Nanobody edits against a Corynebacterium DUF4333 domain-containing protein

The surface this nanobody covers on the DUF4333 domain-containing protein from Corynebacterium is made mostly of strands, with a few adjoining loops. It is rich in acidic residues, interspersed with nonpolar ones.

Target sequence: MSVSRTSAAVGVFALALFVGGCSTSADLGGTYTKVESAGEESLTSTLTIDGGDCTLHHVAEPENVEADEACTVDGDNLIFTADSAETRLPVTQTDEGDLRIGLGDGELYQKSH

Starting nanobody sequence: EVQLLESGGGEVQPGGSLRLSCAASGFTLSFYNMSWYRQAPGKQREWVSVITRQGIIDYAESVKGRFTISRDNAKNTLYLQMSSLRAEDTAVYYCAKFLLIFFSKGESDVDYWGQGTLVTVKP

Here is the predicted structure of the unmutated complex.
Amino acid sequence: MSVSRTSAAVGVFALALFVGGCSTSADLGGTYTKVESAGEESLTSTLTIDGGDCTLHHVAEPENVEADEACTVDGDNLIFTADSAETRLPVTQTDEGDLRIGLGDGELYQKSH
Amino acid sequence: EVQLLESGGGEVQPGGSLRLSCAASGFTLSFYNMSWYRQAPGKQREWVSVITRQGIIDYAESVKGRFTISRDNAKNTLYLQMSSLRAEDTAVYYCAKFLLIFFSKGESDVDYWGQGTLVTVKP
């Protein structure tokens, strides 16, 4: 079962190679929001997932500070790259379609419509 | 009016311990990445440790295993427990608040600095 060199023309019914692999997990596409509040301050984090790409947008009030980070979806992890390092955060979908993201039980991001 | 007020510095013998505190006001400490830095006389300020908003912790290699960063969100206070202190740990220690979600060991994302607290390890 060699697979590396494809006699391109002929190994075509190596469709066994295409046994459906790991198909995908649940469809995570959408927009998800988490709001944290402490007194007059709040931090709103909005995650948008489209295909294998995502963006996490943060807004802190009242300081009016905003930041974005790009990410990708790799199985059940979100992958962020910053300062030449990679951070992998686990992601789990709840029965309601929300997401829990991060170590431990994760932080809840509620799906928007 | 953001403020960061460090305390707990002082003189200690080699091998001793100190606990530094950084009381934060004007912002919610747990929303931001927070760090300790230090500056020895005649030297550049250097990064010591970070605790991220999510609670992920890292240390400079020179202090790893001897220093422990922590925070108490109910008191809005950052801590640095220092043990096995050496003469080369003598420095003014600063806490630093970063811009939202960013962190740099080289200070480029620091938003506010404390005024510092002096730690002196006697020879």
């Amino acid at each position: 079962m060699s697979v590396s060199r494809t006699s391109a023309a002929v190994g075509v019914f190596a469709l066994a190679l295409f046994v459906g692999g790991c198909s995908t997990s649940a469809d995570l596409g959408g927009t998800y929001t988490k709001v944290e509040s402490a007194g007059e301050e709040s931090l709103t984090s909005t995650l948008t997932i489209d295909g294998g790409d995502c963006t996490l947008h943060h807004v802190a009030e009242p300081e009016n500070v905003e930041a974005d980070e790009a990410c990708t979806v790799d199985g059940d992890n979100l992958i962020f790259t910053a300062d030449s390092a990679e951070t992998r955060l686990p992601v789990t979908q709840t029965d309601e379609g929300d997401l829990r993201i991060g170590l431990g039980d994760g932080e809840l991001y509620q799906k928007s419509h | 009016e953001v403020q960061l007020l460090e305390s707990g510095g002082g003189e200690v013998q080699p091998g001793g311990s100190l606990r530094l505190s950084c009381a934060a006001s004007g912002f919610t400490l747990s929303f931001y990445n927070m760090s300790w830095y230090r500056q020895a006389p005649g030297k550049q300020r250097e990064w010591v440790s970070v605790i991220t908003r999510q609670g992920i912790i890292d240390y400079a290699e020179s202090v790893k295993g001897r220093f422990t960063i922590s925070r108490d969100n109910a008191k809005n206070t950052l801590y640095l427990q220092m043990s096995s202190l050496r003469a080369e740990d003598t420095a003014v220690y600063y806490c630093a608040k970063f811009l939202l979600i960013f962190f740099s060991k080289g200070e480029s994302d620091v938003d506010y600095w404390g005024q510092g607290t002096l730690v002196t390890v006697k020879p």

All structures and effects on binding here are computed predictions, not measurements. Numbering is sequential along each chain and follows no antibody scheme.

At the start, binder T28 and F31 in CDR1 sit around target A38 and E41, and R53 in CDR2 forms salt bridges with target E36 and E107. In CDR3, L100 lies on target L43, H58, A60 and V65, while I101 meets target E69. Each trial edits the parent, meaning the best design so far.

1. F to L at position 31 in CDR1 is predicted to diminish binding. The phenylalanine spans target E36, S37, A38, E41, S42 and L43, whereas the leucine variant cannot be placed reliably. This pose seems to depend on the broad ring, and F31 stays.

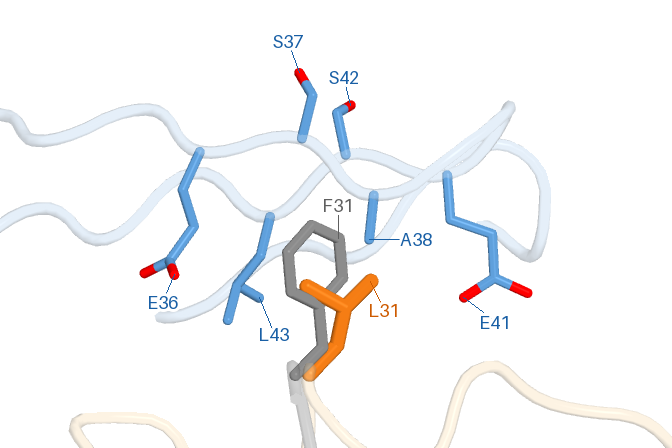
F to L at position 31, old side chain gray and new orange, with target E36, A38, E41 and L43 in blue. Each close-up shows one of several predicted models, with close polar atoms joined by dashes; a bond that most other predictions lack is treated as absent in the text.

2. I to S at position 101 in CDR3 leaves the ranking essentially unchanged. Packing against target E69 becomes a hydrogen bond, and binder L100 picks up target E66 and A67. The exchange appears roughly even and is not carried forward.

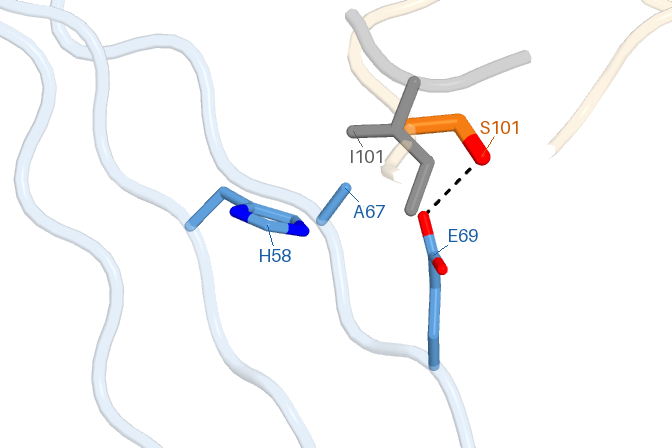
I to S at position 101, beside target H58, A67 and E69.

3. Y to W at position 32 with F to T at position 103 ranks about level with the parent. In a shifted pose, W32 rests on target A60, E63 and V65, where tyrosine only grazes the first two. T103, unlike phenylalanine, hydrogen-bonds to target E69 and touches F80. Binder L100 loses target L43 and H58, possibly offsetting these gains. Neither edit is kept.

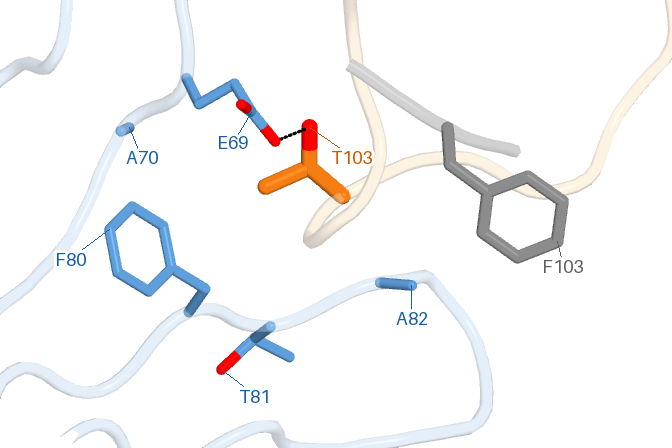
F to T at position 103 near target E69 and F80, with the old binder overlaid on the new pose.

4. With G in place of F at position 31, the design ranks far lower. Glycine removes the side chain that covers target E36, A38 and L43, and no dependable pose emerges. This reinforces the inference that the starting pose needs bulk here.

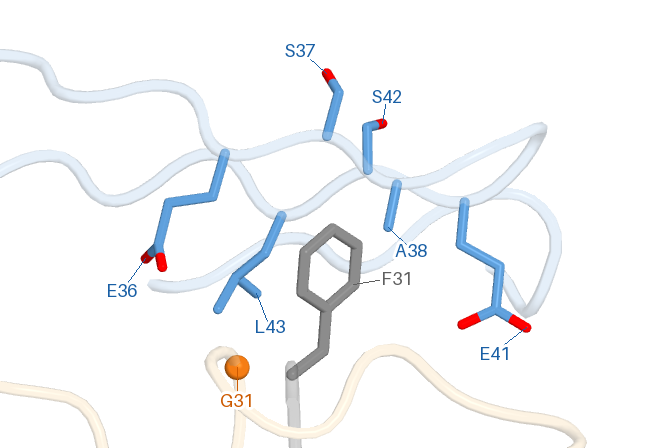
F to G at position 31, facing target E36, A38, E41 and L43.

5. L to I at position 99 and I to L at position 101 are together predicted to boost binding, giving a new parent. Position 99 has no stable contact before or after, while L101 adds target A67 to E69. Binder F102 reaches target L43, and the F103 backbone hydrogen-bonds to target E69. Altered branching may seat CDR3 better, though neither edit can be credited alone.

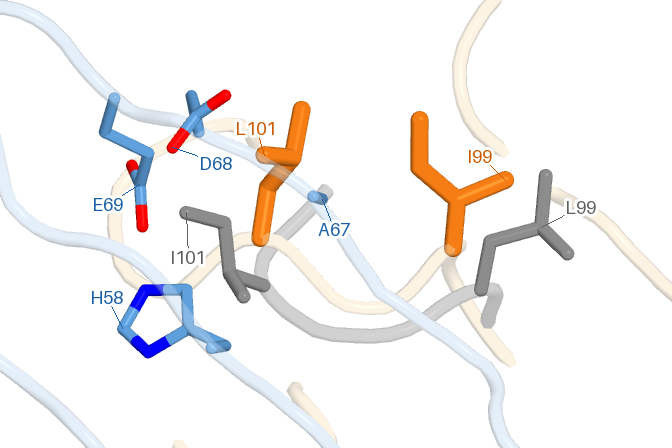
L to I at position 99 and I to L at position 101, near target H58, A67 and E69.

6. L to R at position 101 ranks lower. Arginine touches target E69 without forming a salt bridge and gives up A67, while binder R53 loses its bridge to target E107. A positive charge alone is apparently not enough on this acidic surface, and L101 remains.

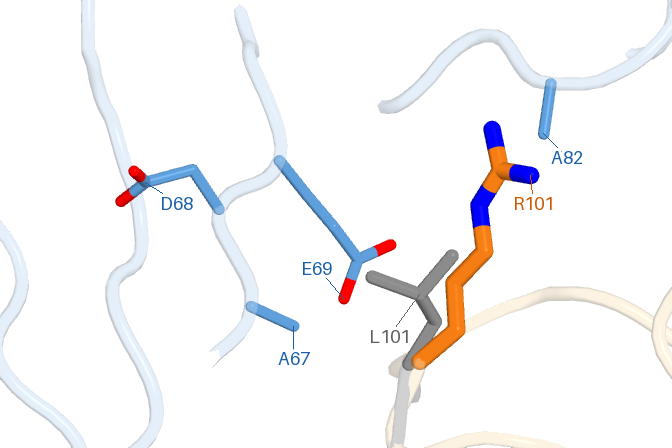
L to R at position 101, beside target A67, D68 and E69.

7. After S to T at position 104, the nanobody is predicted to bind worse. Both residues merely brush target A82 and D83, but the CDR3 contacts gained in trial 5 disappear as binder F102 moves to target F80 and L89. The added methyl may disturb the loop's shape.

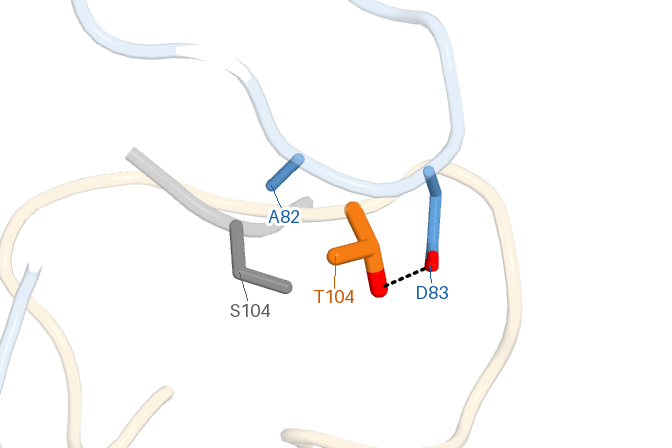
S to T at position 104, near target A82 and D83.

8. F to L at position 31 plus L to G at position 101 is predicted to diminish binding sharply. The ring on target A38 and L43 and the leucine on target A67 and E69 both go, leaving the binder's placement uncertain. Trimming two loops at once probably removes too much support.

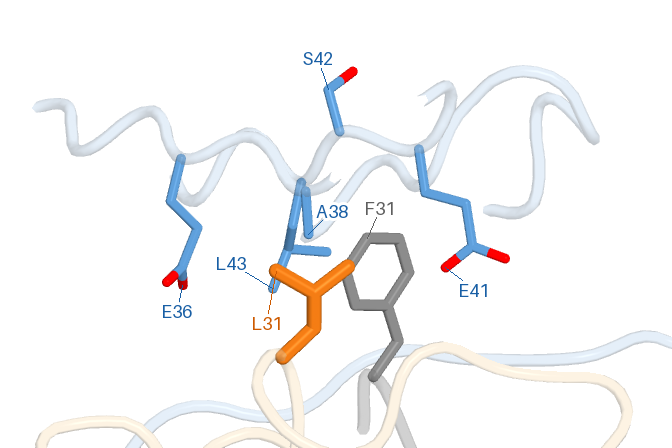
F to L at position 31, beside target A38, E41, S42 and L43.

9. L to R at position 100 ranks higher and is carried forward. The pose shifts: leucine lies on target L43, H58, A60 and V65, whereas arginine runs along A67 and E69 and hydrogen-bonds to the D68 backbone. Its long, positive side chain plausibly suits this acidic stretch. Binder Y32 takes over target L43 from F31.

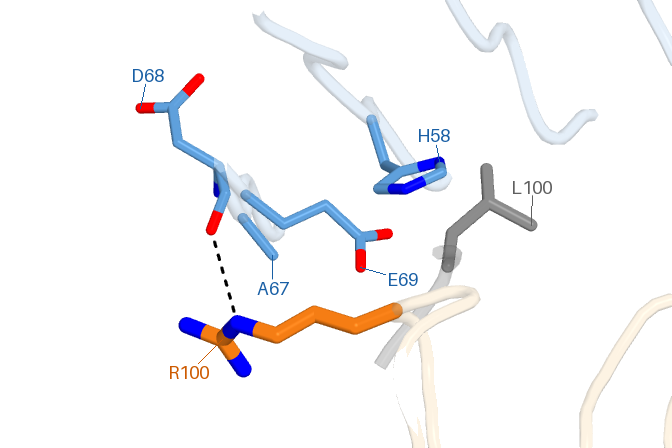
L to R at position 100 near target A67, D68 and E69, with the old binder overlaid on the new pose.

10. Combining F to L at position 31 with F to I at position 102 gives a design predicted to bind better, which becomes the parent. L31 keeps target E36 but loses S37 and E41. I102 retains the backbone hydrogen bond to target E69 and trades the ring's wide spread of contacts for F80, T87 and L89. The shifted pose may rely less on F31, although this pair does not separate the two effects.

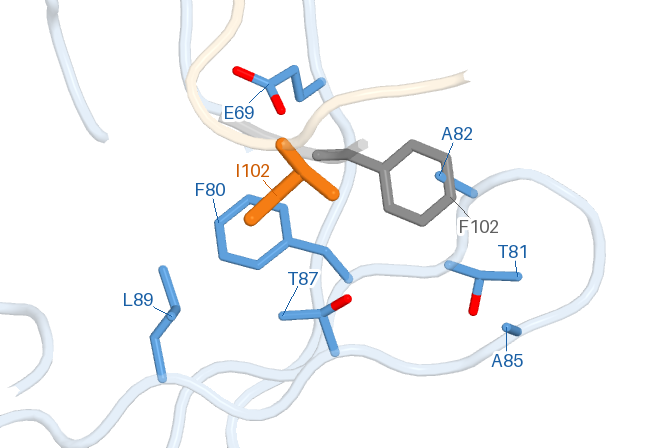
F to I at position 102, among target E69, F80, T87 and L89.

11. R to K at position 53 with I to V at position 99 ranks lower. Lysine keeps the salt bridge to target E36 but not E107, and valine keeps target H58, V65 and A67 but not L43 or E66. Both side chains are shorter, so lost reach at either site could be responsible.

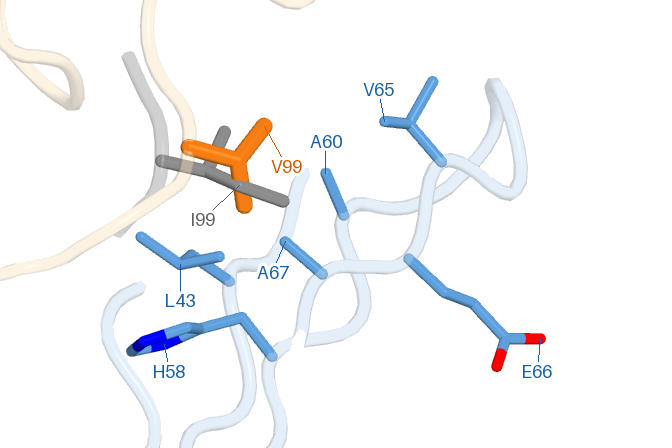
I to V at position 99, facing target L43, H58, V65 and A67.

12. I to L at position 99 and I to P at position 102 are predicted to diminish binding greatly. L99 preserves the isoleucine's contacts and adds target A60, but P102 loses target F80, T87 and L89 along with the backbone bond to E69. Proline lacks an amide hydrogen to donate, making it the likelier cause, though it is not tested alone.

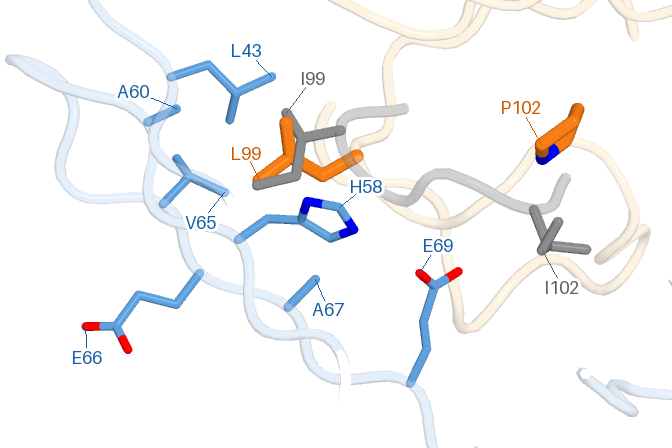
I to L at position 99 and I to P at position 102, with target L43, H58, V65 and E69.

13. On its own, R to K at position 53 ranks lower. The bridge to target E107 is again lost, while the bridge to E36 and the nearby like charge of target K34 remain. Arginine's broad guanidinium group seems able to span both glutamates where lysine cannot.

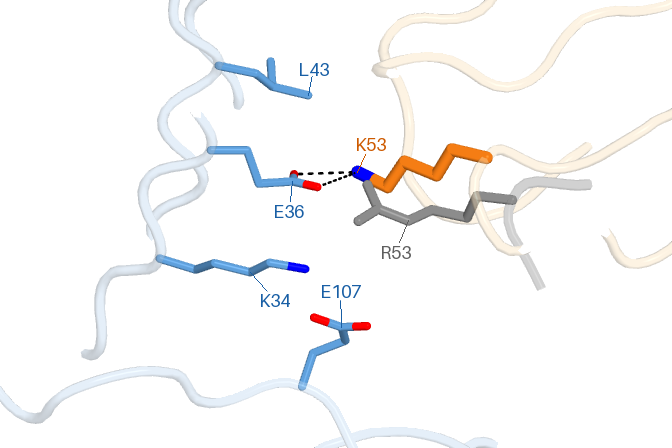
R to K at position 53, near target K34, E36 and E107.

14. R to H at position 100 is predicted to diminish binding. Histidine still touches target A67 and E69 and hydrogen-bonds to the D68 backbone, so its own contacts do not explain the result. The cost may fall on its neighbours: binder I99 loses target E66 and A67, and L101 loses target L89.

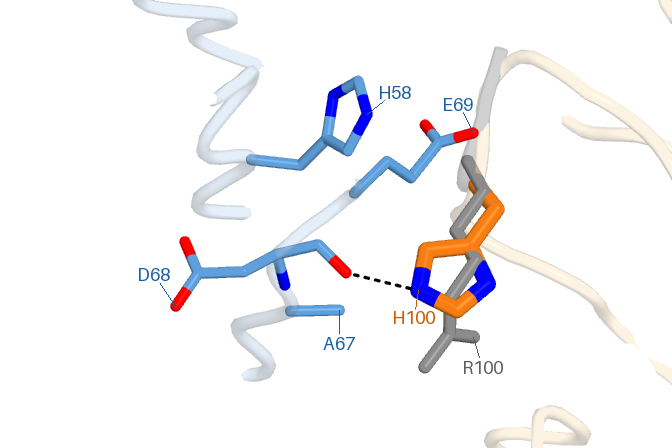
R to H at position 100, alongside target A67, D68 and E69.

15. I to F at position 102 ranks far lower. The backbone bond to target E69 survives, but the ring contacts A82 and A85 instead of L89, and binder K105 loses its backbone bond to target D83. This isolates one edit from trial 10: with L31 present, isoleucine is strongly favored, perhaps because it fits more compactly.

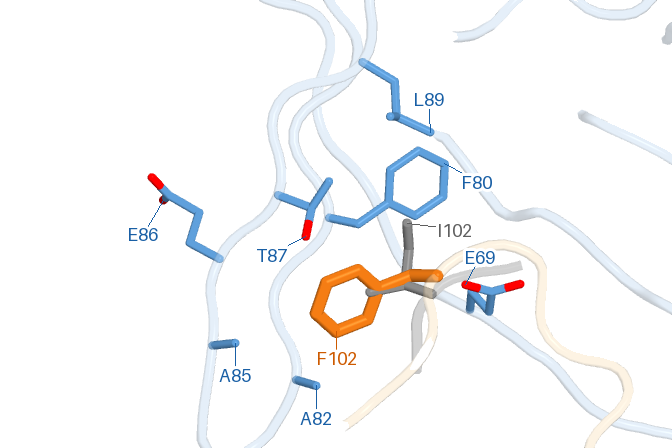
I to F at position 102, among target F80, A82, T87 and L89.

16. With R to G at position 53 and R to F at position 100, the design is predicted to bind far worse. The parent's arginines engage target E36 and E107 at one site and A67 and E69 at the other; without them, no trustworthy pose is found. Losing two positive charges against an acidic surface is a plausible cause.

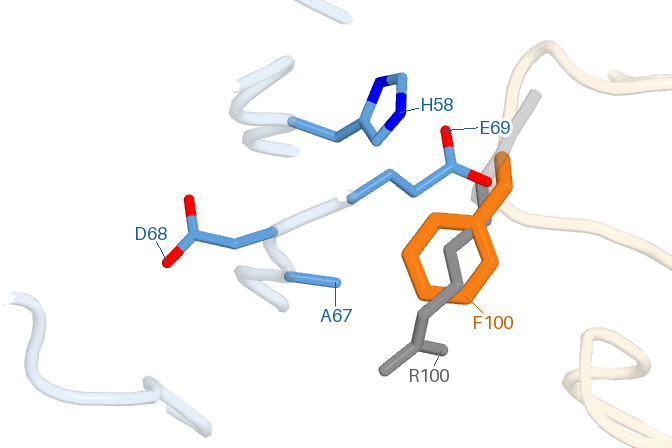
R to F at position 100, beside target H58, A67, D68 and E69.

17. L to I at position 101 together with I to F at position 102 ranks far lower. Both backbone bonds to target E69 persist, but I101 swaps target L89 for H58, and F102 leaves target F80, T87 and L89 for E69 and A82. F102 alone causes a large drop, so the share of I101 is unclear.

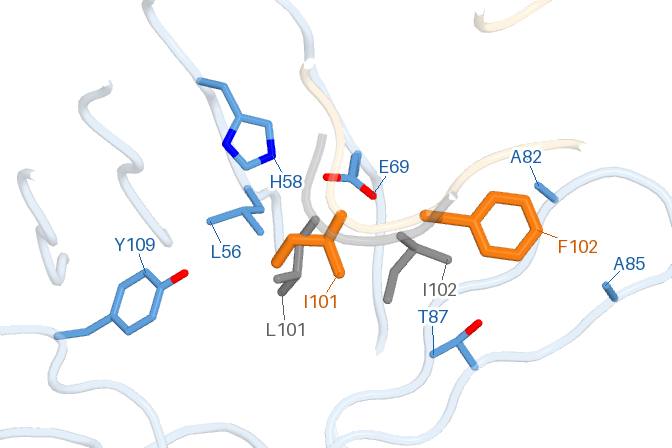
L to I at position 101 and I to F at position 102, near target L56, H58, E69 and A82.

18. Q to D at position 54 in CDR2 is predicted to boost binding and joins the parent. Neither residue makes lasting contact with the target. Elsewhere, binder T28 gains a hydrogen bond to the target G39 backbone and Y32 reaches target A38, while I102 loses target L89. The effect looks indirect, and the contacts leave its cause open.

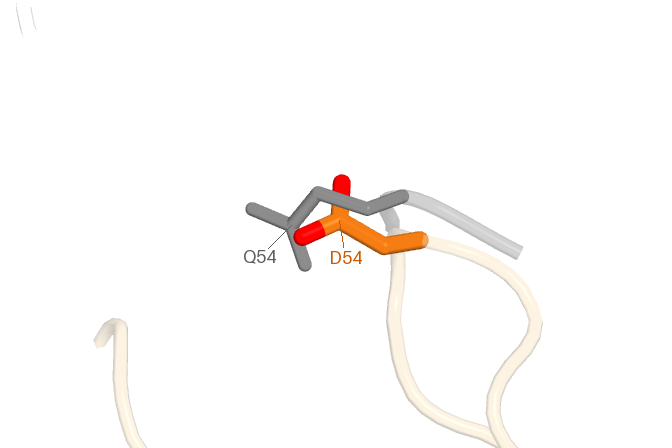
Q to D at position 54, with no target residue close enough to draw.

19. R to K at position 53, now beside D54, ranks far lower and is not kept. The bridge to target E107 disappears again. CDR1 also rearranges: T28 trades target G39 for E41, F27 loses target E41, and Y32 loses target A38. These further changes may explain the larger drop.

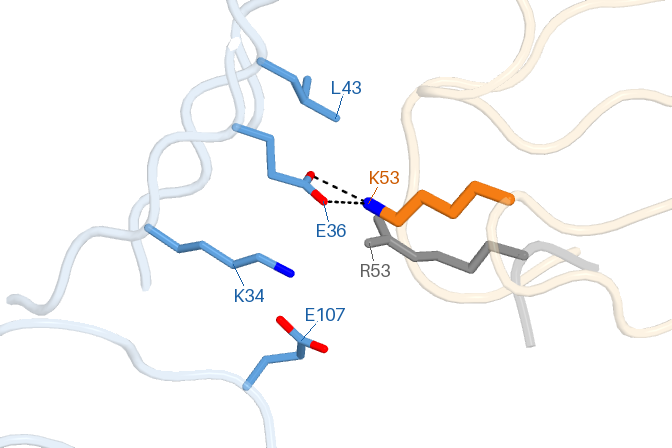
R to K at position 53, with target K34, E36, L43 and E107.

The best design overall comes from trial 18. It ranks far higher than the start, has a confidently predicted interface, and carries the new residues L31, D54, I99, R100, L101 and I102.

Final nanobody sequence: EVQLLESGGGEVQPGGSLRLSCAASGFTLSLYNMSWYRQAPGKQREWVSVITRDGIIDYAESVKGRFTISRDNAKNTLYLQMSSLRAEDTAVYYCAKFIRLIFSKGESDVDYWGQGTLVTVKP

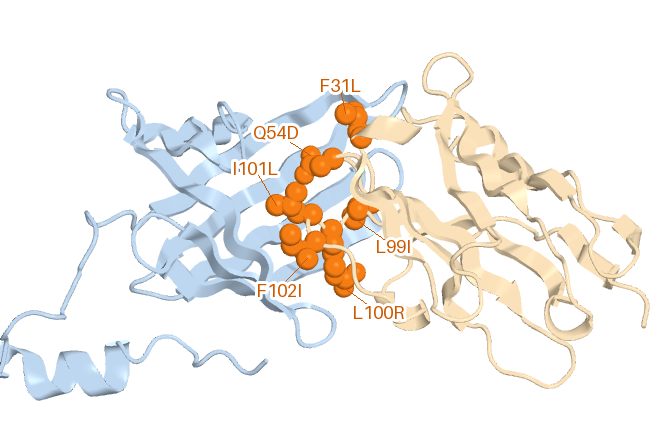
The final complex, target pale blue and binder pale orange, with side chains that differ from the start as orange spheres.

The predictions favor a CDR3 that lies along the target strand from V65 to E69, with binder positions 101 and 102 making backbone hydrogen bonds to E69. Aliphatic side chains supply much of the packing: I99 on target L43, H58 and V65, L101 on target L56 and L89, and I102 on target F80 and T87. Arginine is favored at position 100, along target A67 to E69, and at position 53, where it bridges target E36 and E107. Aspartate is preferred to glutamine at position 54 despite making no steady contact. Around this core, CDR1 covers target A38 and E41, and binder K97 forms a salt bridge with E41.

The predictions argue against lysine at binder position 53, histidine at 100, and phenylalanine or probably proline at 102 in the final pose. In the earlier pose they also disfavor arginine at 101, threonine at 104 and smaller residues at 31, where leucine is accepted only after the shift and together with I102.